Scientist: A methionine lies midway along a strand in this site, its greasy side chain among small and polar neighbours. The target is the Brucellaceae heat shock protein HslJ, and the binder is a nanobody, with both numbered sequentially.

Target: MPFNFTKLIQPAALSAGLLLASFGATQAAETGIYGNWVAERIQGQKVSAKVQSTLDIAKDGNITGNAGCNQYMGGMEIKGETIKVQPAGSTRMACPPAQMQQDSKFHAALGTVTSWKISKGKLILTDAKKREVLRLKRV

Starting nanobody: EVQLVESGGGLVQTGGSLRLSCTASGSDSGFSTQGWYRQVPGTQYELVAGIDEDGSTLYEDSVKGRFTISRDNAKNTLYLQMNSLKPEDTGMYYCAGYSPARRRWSWGQGTQVTVSS

Predicted structure:
Amino acid sequence: MPFNFTKLIQPAALSAGLLLASFGATQAAETGIYGNWVAERIQGQKVSAKVQSTLDIAKDGNITGNAGCNQYMGGMEIKGETIKVQPAGSTRMACPPAQMQQDSKFHAALGTVTSWKISKGKLILTDAKKREVLRLKRV
Amino acid sequence: EVQLVESGGGLVQTGGSLRLSCTASGSDSGFSTQGWYRQVPGTQYELVAGIDEDGSTLYEDSVKGRFTISRDNAKNTLYLQMNSLKPEDTGMYYCAGYSPARRRWSWGQGTQVTVSS
């Protein structure tokens, strides 16, 4: 089981008195880069439904996650739309080939990121040529 | 400037133990996430163990049950207790931490661990 330092916490509306629990206190209105993300596309390819690649971006710029097999740590220096990714490394355990392949593609894509945008609630990370290299949905 | 200084490395026989220490000094020396990394020359760095702000830990599979990361906030020191050492644990060990104040990772200079047969 991947151990997530920032926790893959699905926002659940915890209504003790219940009030208006039916309001769907969703987190869908968040528009910034910060938060917990799961990849939907890596380098233009849909990810496998069975292999999860995550990116947790803290407000202080710390990033953590699981790239597909191995957990990783790093940082993002974010200035406006521009990003500078600072890798800090990952574990090196062995996994089945599909997980290892997605892990490798995620790291390669993340290493090319220089900018970001939000489009229809998705985080789009782009390279120096403005090509989408990661597309992620908010968790 | 924040400096991280590792100590406690050395030569030890297979099955032995070492305790690595990493002391942070300088202004703005708080870290949110910290970790120990190792490298055998000519290879990539490997995250060996990590600890986050709330004390949650992670470990590389090959060290689980043998290594323990811990932190003493009163001493501003990060530890790696390494038990049941194997020759494949040989390498240069670095501590590192993410500084919220500086918005970047800081790294120590490393301490050598050598495990002989």

How do they meet?

Colleague: All structures and outcomes here are computed, not measured. That methionine, target Met73, touches binder Thr33, Leu47 and Trp105. CDR3 reaches target Asp60, while the framework covers target Ala88 through Met93.

Scientist: What happens with aspartate 52 to glutamate and leucine 58 to glutamate?

Colleague: The mutant is a far poorer predicted binder. In CDR2, Asp52 touches target Phe5, and Leu58 touches target Phe3 and Gln71. No reliable pose emerges afterwards; a charge may suit leucine's partly aromatic surroundings badly.

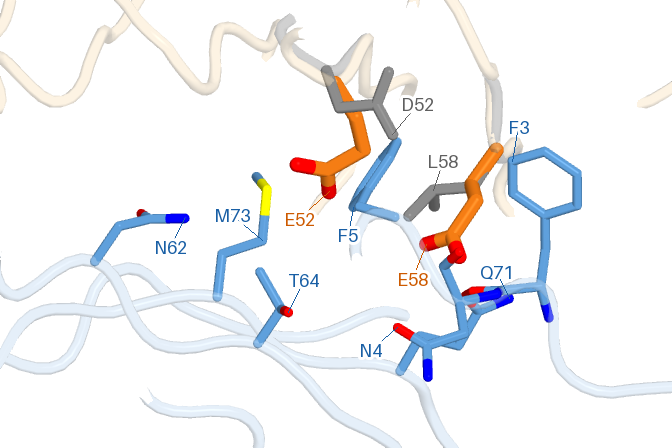
Glu52 and Glu58 overlaid near target Phe3, Phe5 and Gln71, with old side chains gray, new ones orange and target residues blue. Here and below, any dashes link polar atoms that lie close in one sampled model; a bond that most other predictions lack is treated as absent in the text.

Scientist: And threonine 33 to leucine with arginine 103 to lysine?

Colleague: They are predicted to strengthen binding greatly, and become the baseline. In CDR1, Leu33 gives up threonine's hydrogen bond to target Asn62 but lies against target Phe5, Asn62, Thr64 and Met73. Position 103 moves its hydrogen bond from the backbone of target Lys59 to that of Asp60, and its own backbone bonds to target Gln86. Binder Ser32 gains bonds to target Asp60 and Asn62, while binder Arg104 loses its salt bridge to target Glu77. Broader nonpolar contact plausibly helps, though neither mutation is isolated.

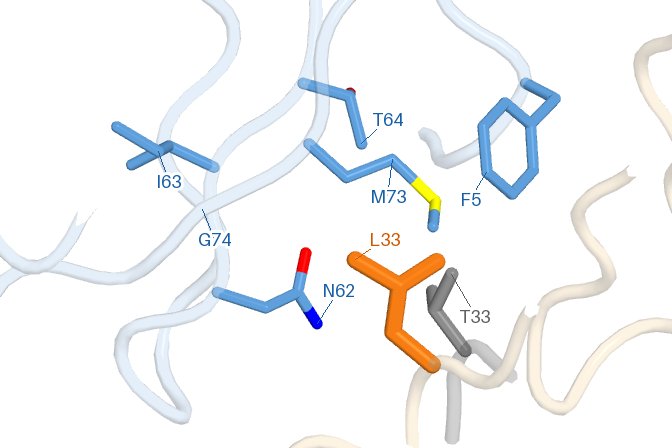
Threonine 33 to leucine, beside target Phe5, Asn62, Thr64 and Met73.

Scientist: Serine 32 to glutamine, leucine 33 to arginine and isoleucine 51 to phenylalanine?

Colleague: The trio is predicted to be very damaging, and the placement becomes uncertain. Ser32's short hydrogen bonds and Leu33's nonpolar contacts may both be hard to reproduce with longer polar side chains. Ile51 only grazes target Phe5.

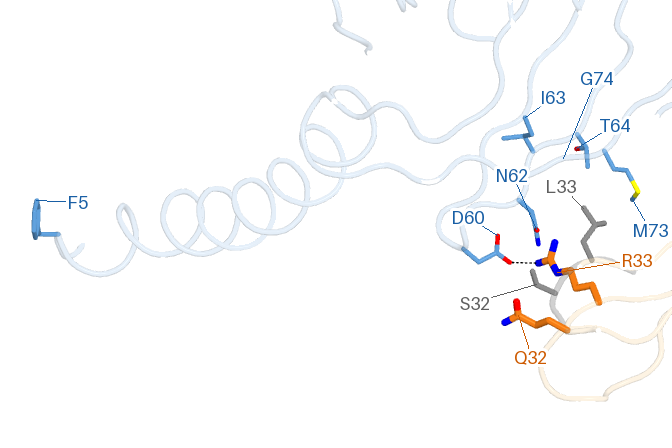
Gln32 and Arg33 near target Asp60, Asn62 and Met73.

Scientist: What about leucine 33 to aspartate with isoleucine 51 to phenylalanine?

Colleague: Predicted binding weakens sharply, with no dependable pose. Burying a carboxylate against target Met73 is probably costly, although Phe51 could also contribute.

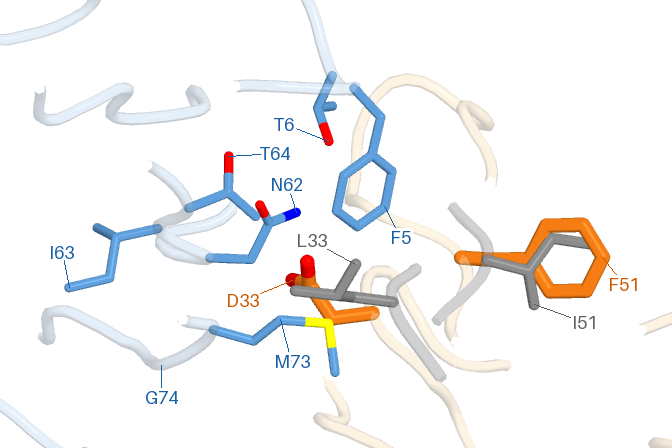
Asp33 and Phe51 overlaid near target Phe5, Thr64 and Met73.

Scientist: Leucine 33 to proline, serine 56 to histidine and leucine 58 to valine?

Colleague: This is a much poorer predicted binder, with unresolved contacts. Proline may distort CDR1, and valine has less reach than Leu58, which touches target Phe5, Gln71 and Met73. Ser56 merely brushes target Phe5.

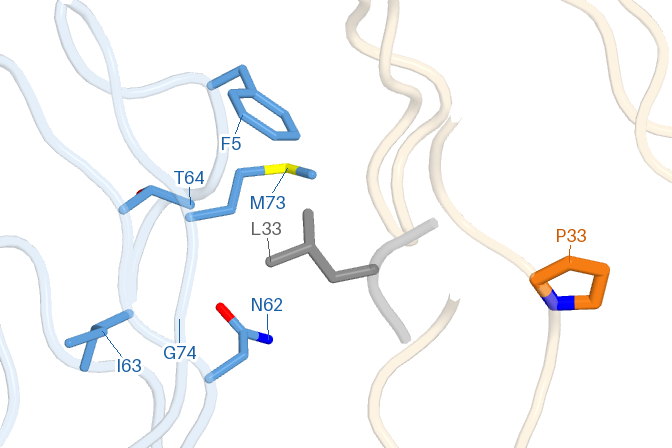
Pro33 overlaid near target Asn62, Thr64 and Met73.

Scientist: Glutamine 34 to methionine with aspartate 52 to asparagine?

Colleague: The pair is predicted to be advantageous and is carried forward. Position 34 skims target Met73 before and after, and Asn52 loses steady contact with target Phe5. These contacts don't explain the gain.

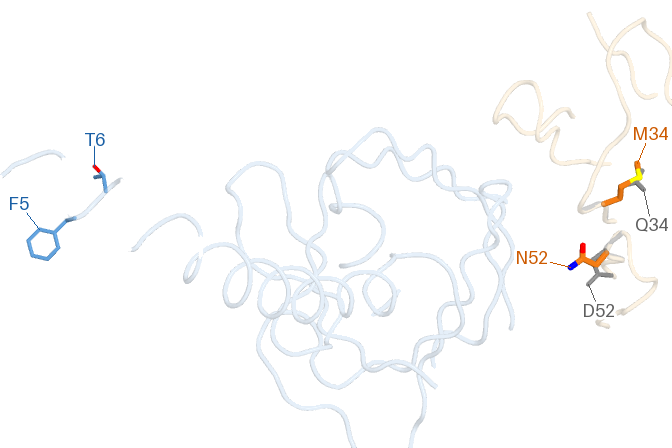
Met34 and Asn52, shown with target Phe5 and Thr6.

Scientist: How does leucine 58 to glutamate fare with proline 100 to serine?

Colleague: It is predicted to weaken binding severely, leaving no trustworthy pose. The baseline's Leu58 rests on target Met73, and its Pro100 on target Asp60. Charge beside the methionine or a looser CDR3 could be responsible.

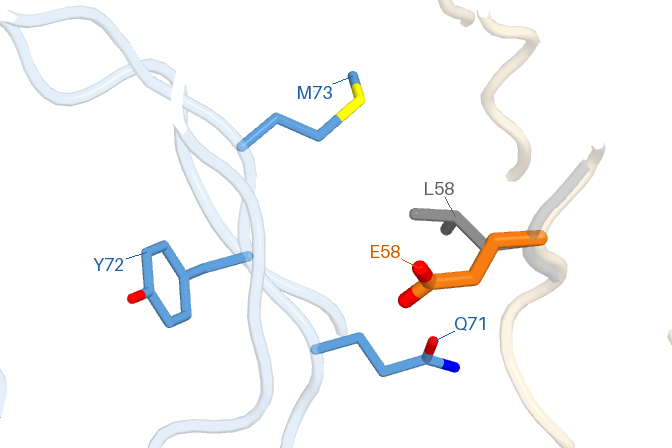
Glu58 overlaid near target Gln71, Tyr72 and Met73.

Scientist: Leucine 33 to asparagine and methionine 34 to glutamine?

Colleague: Together they make a far poorer predicted binder. Asn33 hydrogen-bonds to target Asn62 and still touches Met73, but loses Thr64. Gln34 remains marginal. Binder Tyr37 and Leu58 both leave target Met73, with Leu58 shifting to target Gln71. Apparently a hydrogen bond cannot replace nonpolar cover here.

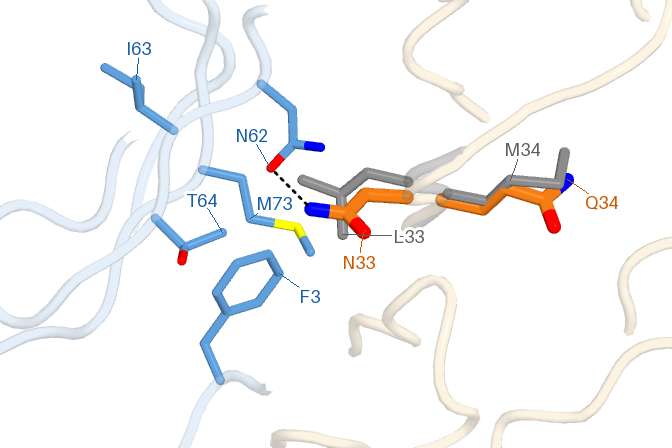
Asn33 and Gln34 near target Asn62, Thr64 and Met73.

Scientist: Leucine 33 to asparagine, tyrosine 98 to histidine and proline 100 to tryptophan?

Colleague: Heavy damage to binding is predicted. Asn33 bonds to target Asn62, and binder Tyr37 and Leu58 again withdraw from target Met73. In CDR3, His98 loses tyrosine's hydrogen bond to the backbone of target Asp60 and its contact with target Gly75, perhaps through shorter reach. Trp100 touches target Asp60 as proline does.

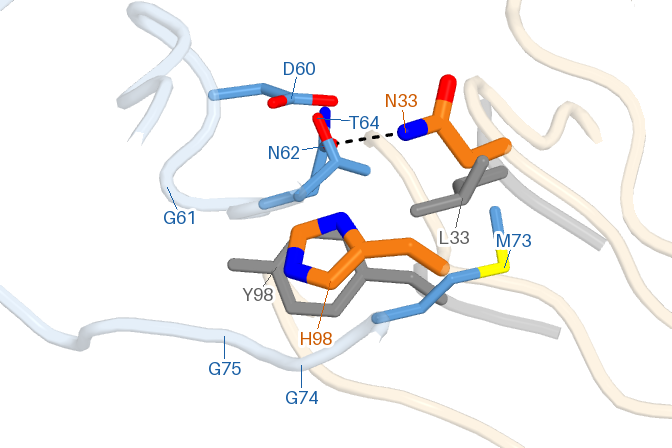
Asn33 and His98 near target Asp60, Asn62, Met73 and Gly75.

Scientist: Leucine 33 to tyrosine, glycine 50 to aspartate and lysine 103 to asparagine?

Colleague: They are predicted to weaken binding, and the nanobody docks differently. Tyr33 leaves the target's Met73 patch for Ser90 and Thr91. Asp50 forms a salt bridge with target Arg92, whereas glycine grazes Met73. Asn103 loses the bond to target Gln86 and just brushes Gln71. The added bulk may not fit the original arrangement.

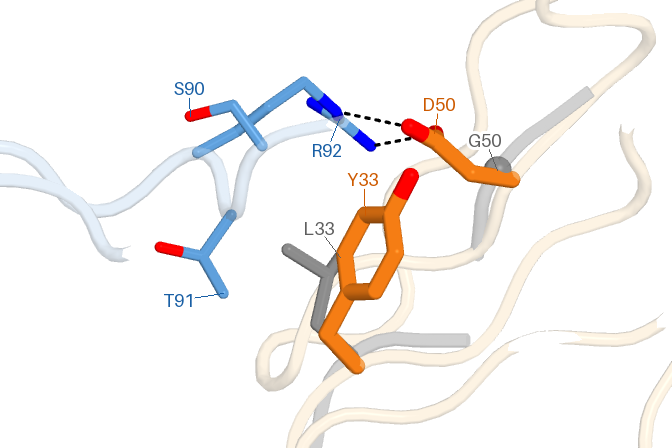
Tyr33 and Asp50 near target Ser90, Thr91 and Arg92, with the old binder overlaid.

Scientist: Tyrosine 98 to leucine with lysine 103 to tyrosine?

Colleague: Predicted binding falls steeply, and the pose is unreliable. Leucine has neither Tyr98's flat ring, which covers target Gly61 and Gly75, nor its hydrogen-bond donor. Tyr103 might also disturb the loop's backbone bond to target Gln86.

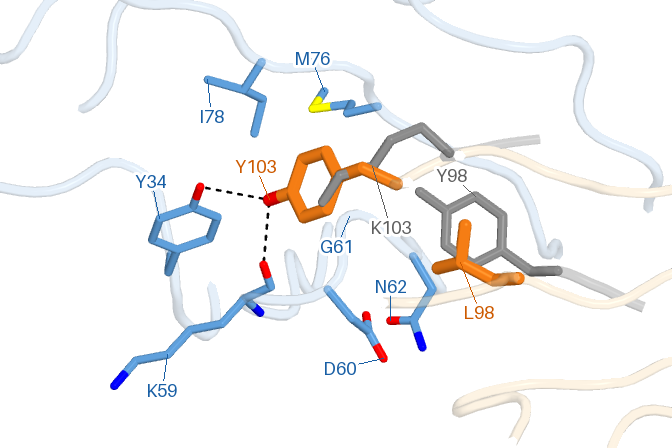
Leu98 and Tyr103 near target Asp60, Gly61 and Asn62.

Scientist: Glycine 35 to tyrosine and tyrosine 98 to glutamate?

Colleague: These are predicted to be highly damaging, with no settled placement. Gly35 sits just by target Met73, where a ring may not fit, and Glu98 would bring negative charge toward target Asp60.

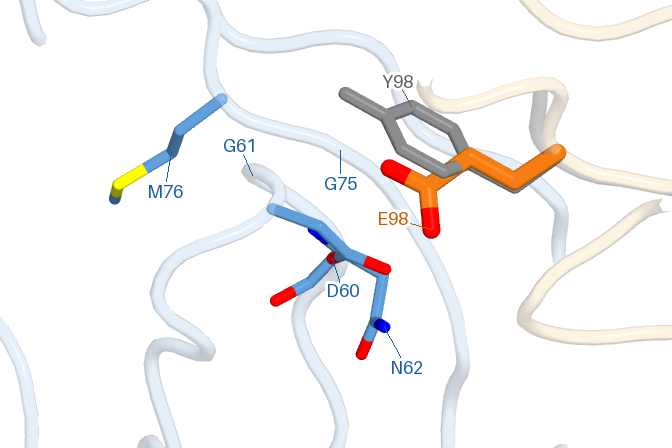
Glu98 overlaid near target Asp60, Gly61 and Gly75.

Scientist: Tyrosine 59 to aspartate, tyrosine 98 to leucine and arginine 104 to leucine?

Colleague: The mutant is a much poorer predicted binder and lacks a credible pose. Tyr59 and Arg104 hardly touch target Gln71 and Gln86 respectively, so losing the ring at 98 is a plausible cause, though unproven.

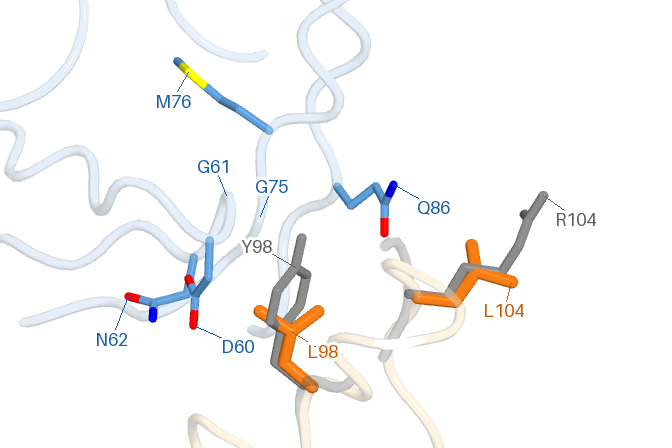
Leu98 and Leu104 overlaid near target Asp60, Gly75 and Gln86.

Scientist: Phenylalanine 31 to leucine, aspartate 54 to glycine and tyrosine 98 to tryptophan?

Colleague: They are predicted to strengthen binding, giving a new baseline. Trp98 keeps the hydrogen bond to the backbone of target Asp60. It no longer leans on that residue, but covers target Gly61, Asn62 and Gly75 and extends to Met76 and Gln86. Glycines leave room for a broad ring, which may explain the gain. Positions 31 and 54 make no lasting target contact before or after, but could act indirectly.

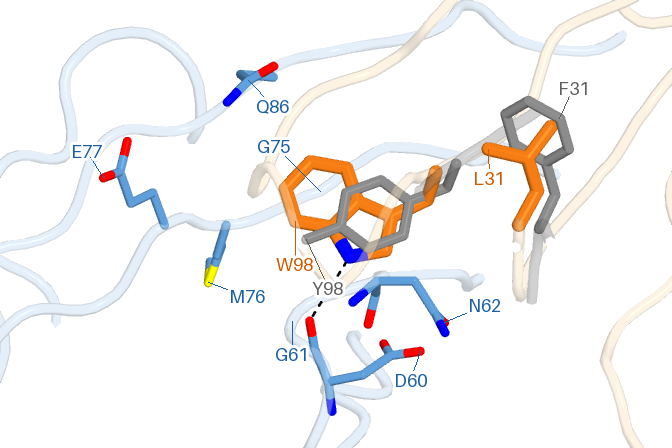
Trp98 and Leu31, shown with target Asp60, Gly75, Met76 and Gln86.

Scientist: Glycine 35 to aspartate, tyrosine 59 to phenylalanine and proline 100 to leucine?

Colleague: A large loss of binding is predicted, with the contacts undetermined. Asp35 would put charge near target Met73, and Leu100 removes proline's rigidity beside target Asp60. Tyr59 only skims target Gln71 and Thr91.

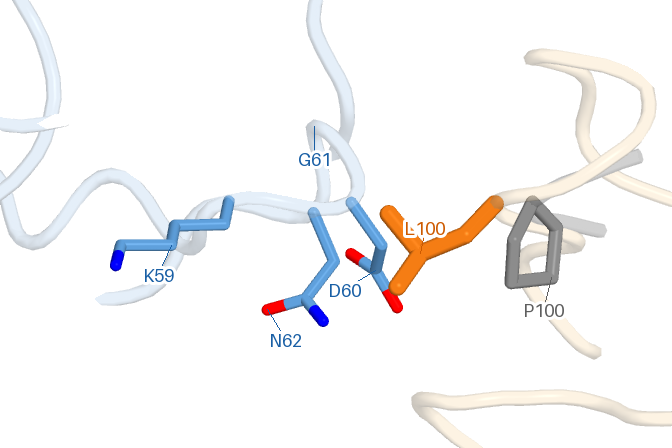
Leu100 overlaid near target Lys59, Asp60 and Gly61.

Scientist: Serine 32 to threonine with lysine 103 to leucine?

Colleague: Both together are predicted to be tolerated, with no clear change, so the baseline stays. Thr32 keeps the hydrogen bond to target Asp60 and rests against it, but loses the bond to Asn62. Leu103 drops lysine's bond to target Asp60, retaining contact with Glu77 and the backbone bond to Gln86. Binder Glu53 no longer sits close to the like-charged target Asp60, which may offset the losses.

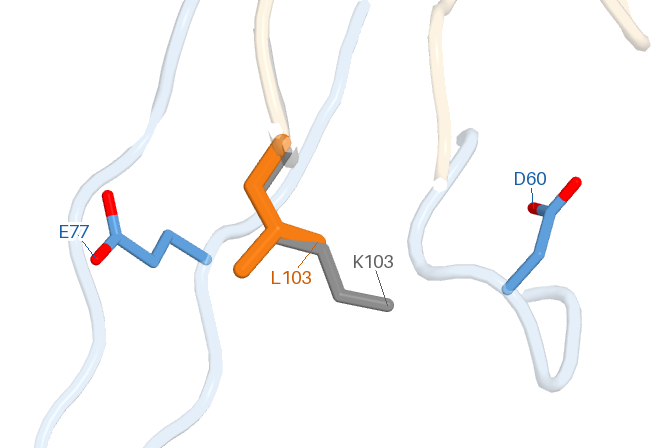
Lysine 103 to leucine, beside target Asp60 and Glu77.

Scientist: Which design comes out best?

Colleague: The one carrying Leu31, Leu33, Met34, Asn52, Gly54, Trp98 and Lys103. It is a far better predicted binder than the start, with a confidently modelled interface.

Final nanobody: EVQLVESGGGLVQTGGSLRLSCTASGSDSGLSLMGWYRQVPGTQYELVAGINEGGSTLYEDSVKGRFTISRDNAKNTLYLQMNSLKPEDTGMYYCAGWSPARKRWSWGQGTQVTVSS

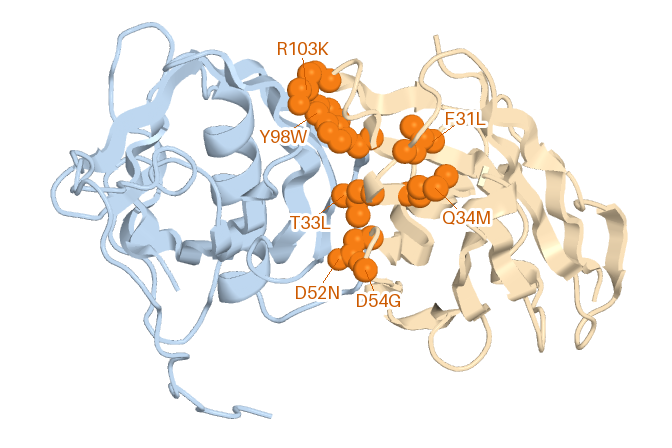
The final complex, with the target pale blue, the binder pale orange and mutated side chains as orange spheres.

Scientist: What does this target want from a binder?

Colleague: The predictions favor nonpolar cover around target Met73, from binder Leu33, Tyr37, Leu47, Leu58 and Trp105. At binder position 98 they favor a large aromatic that spans the target's glycines and donates a hydrogen bond to the Asp60 backbone. A small hydroxyl side chain suits position 32, while 103 seems more permissive. The unvaried framework contacts hold target Ala88 through Met93.

They disfavor charged or small polar residues at 33, glutamate at 58, non-aromatic residues at 98, and replacing Gly35 or Pro100. Those mutations always come in combinations, so each individual warning remains an inference.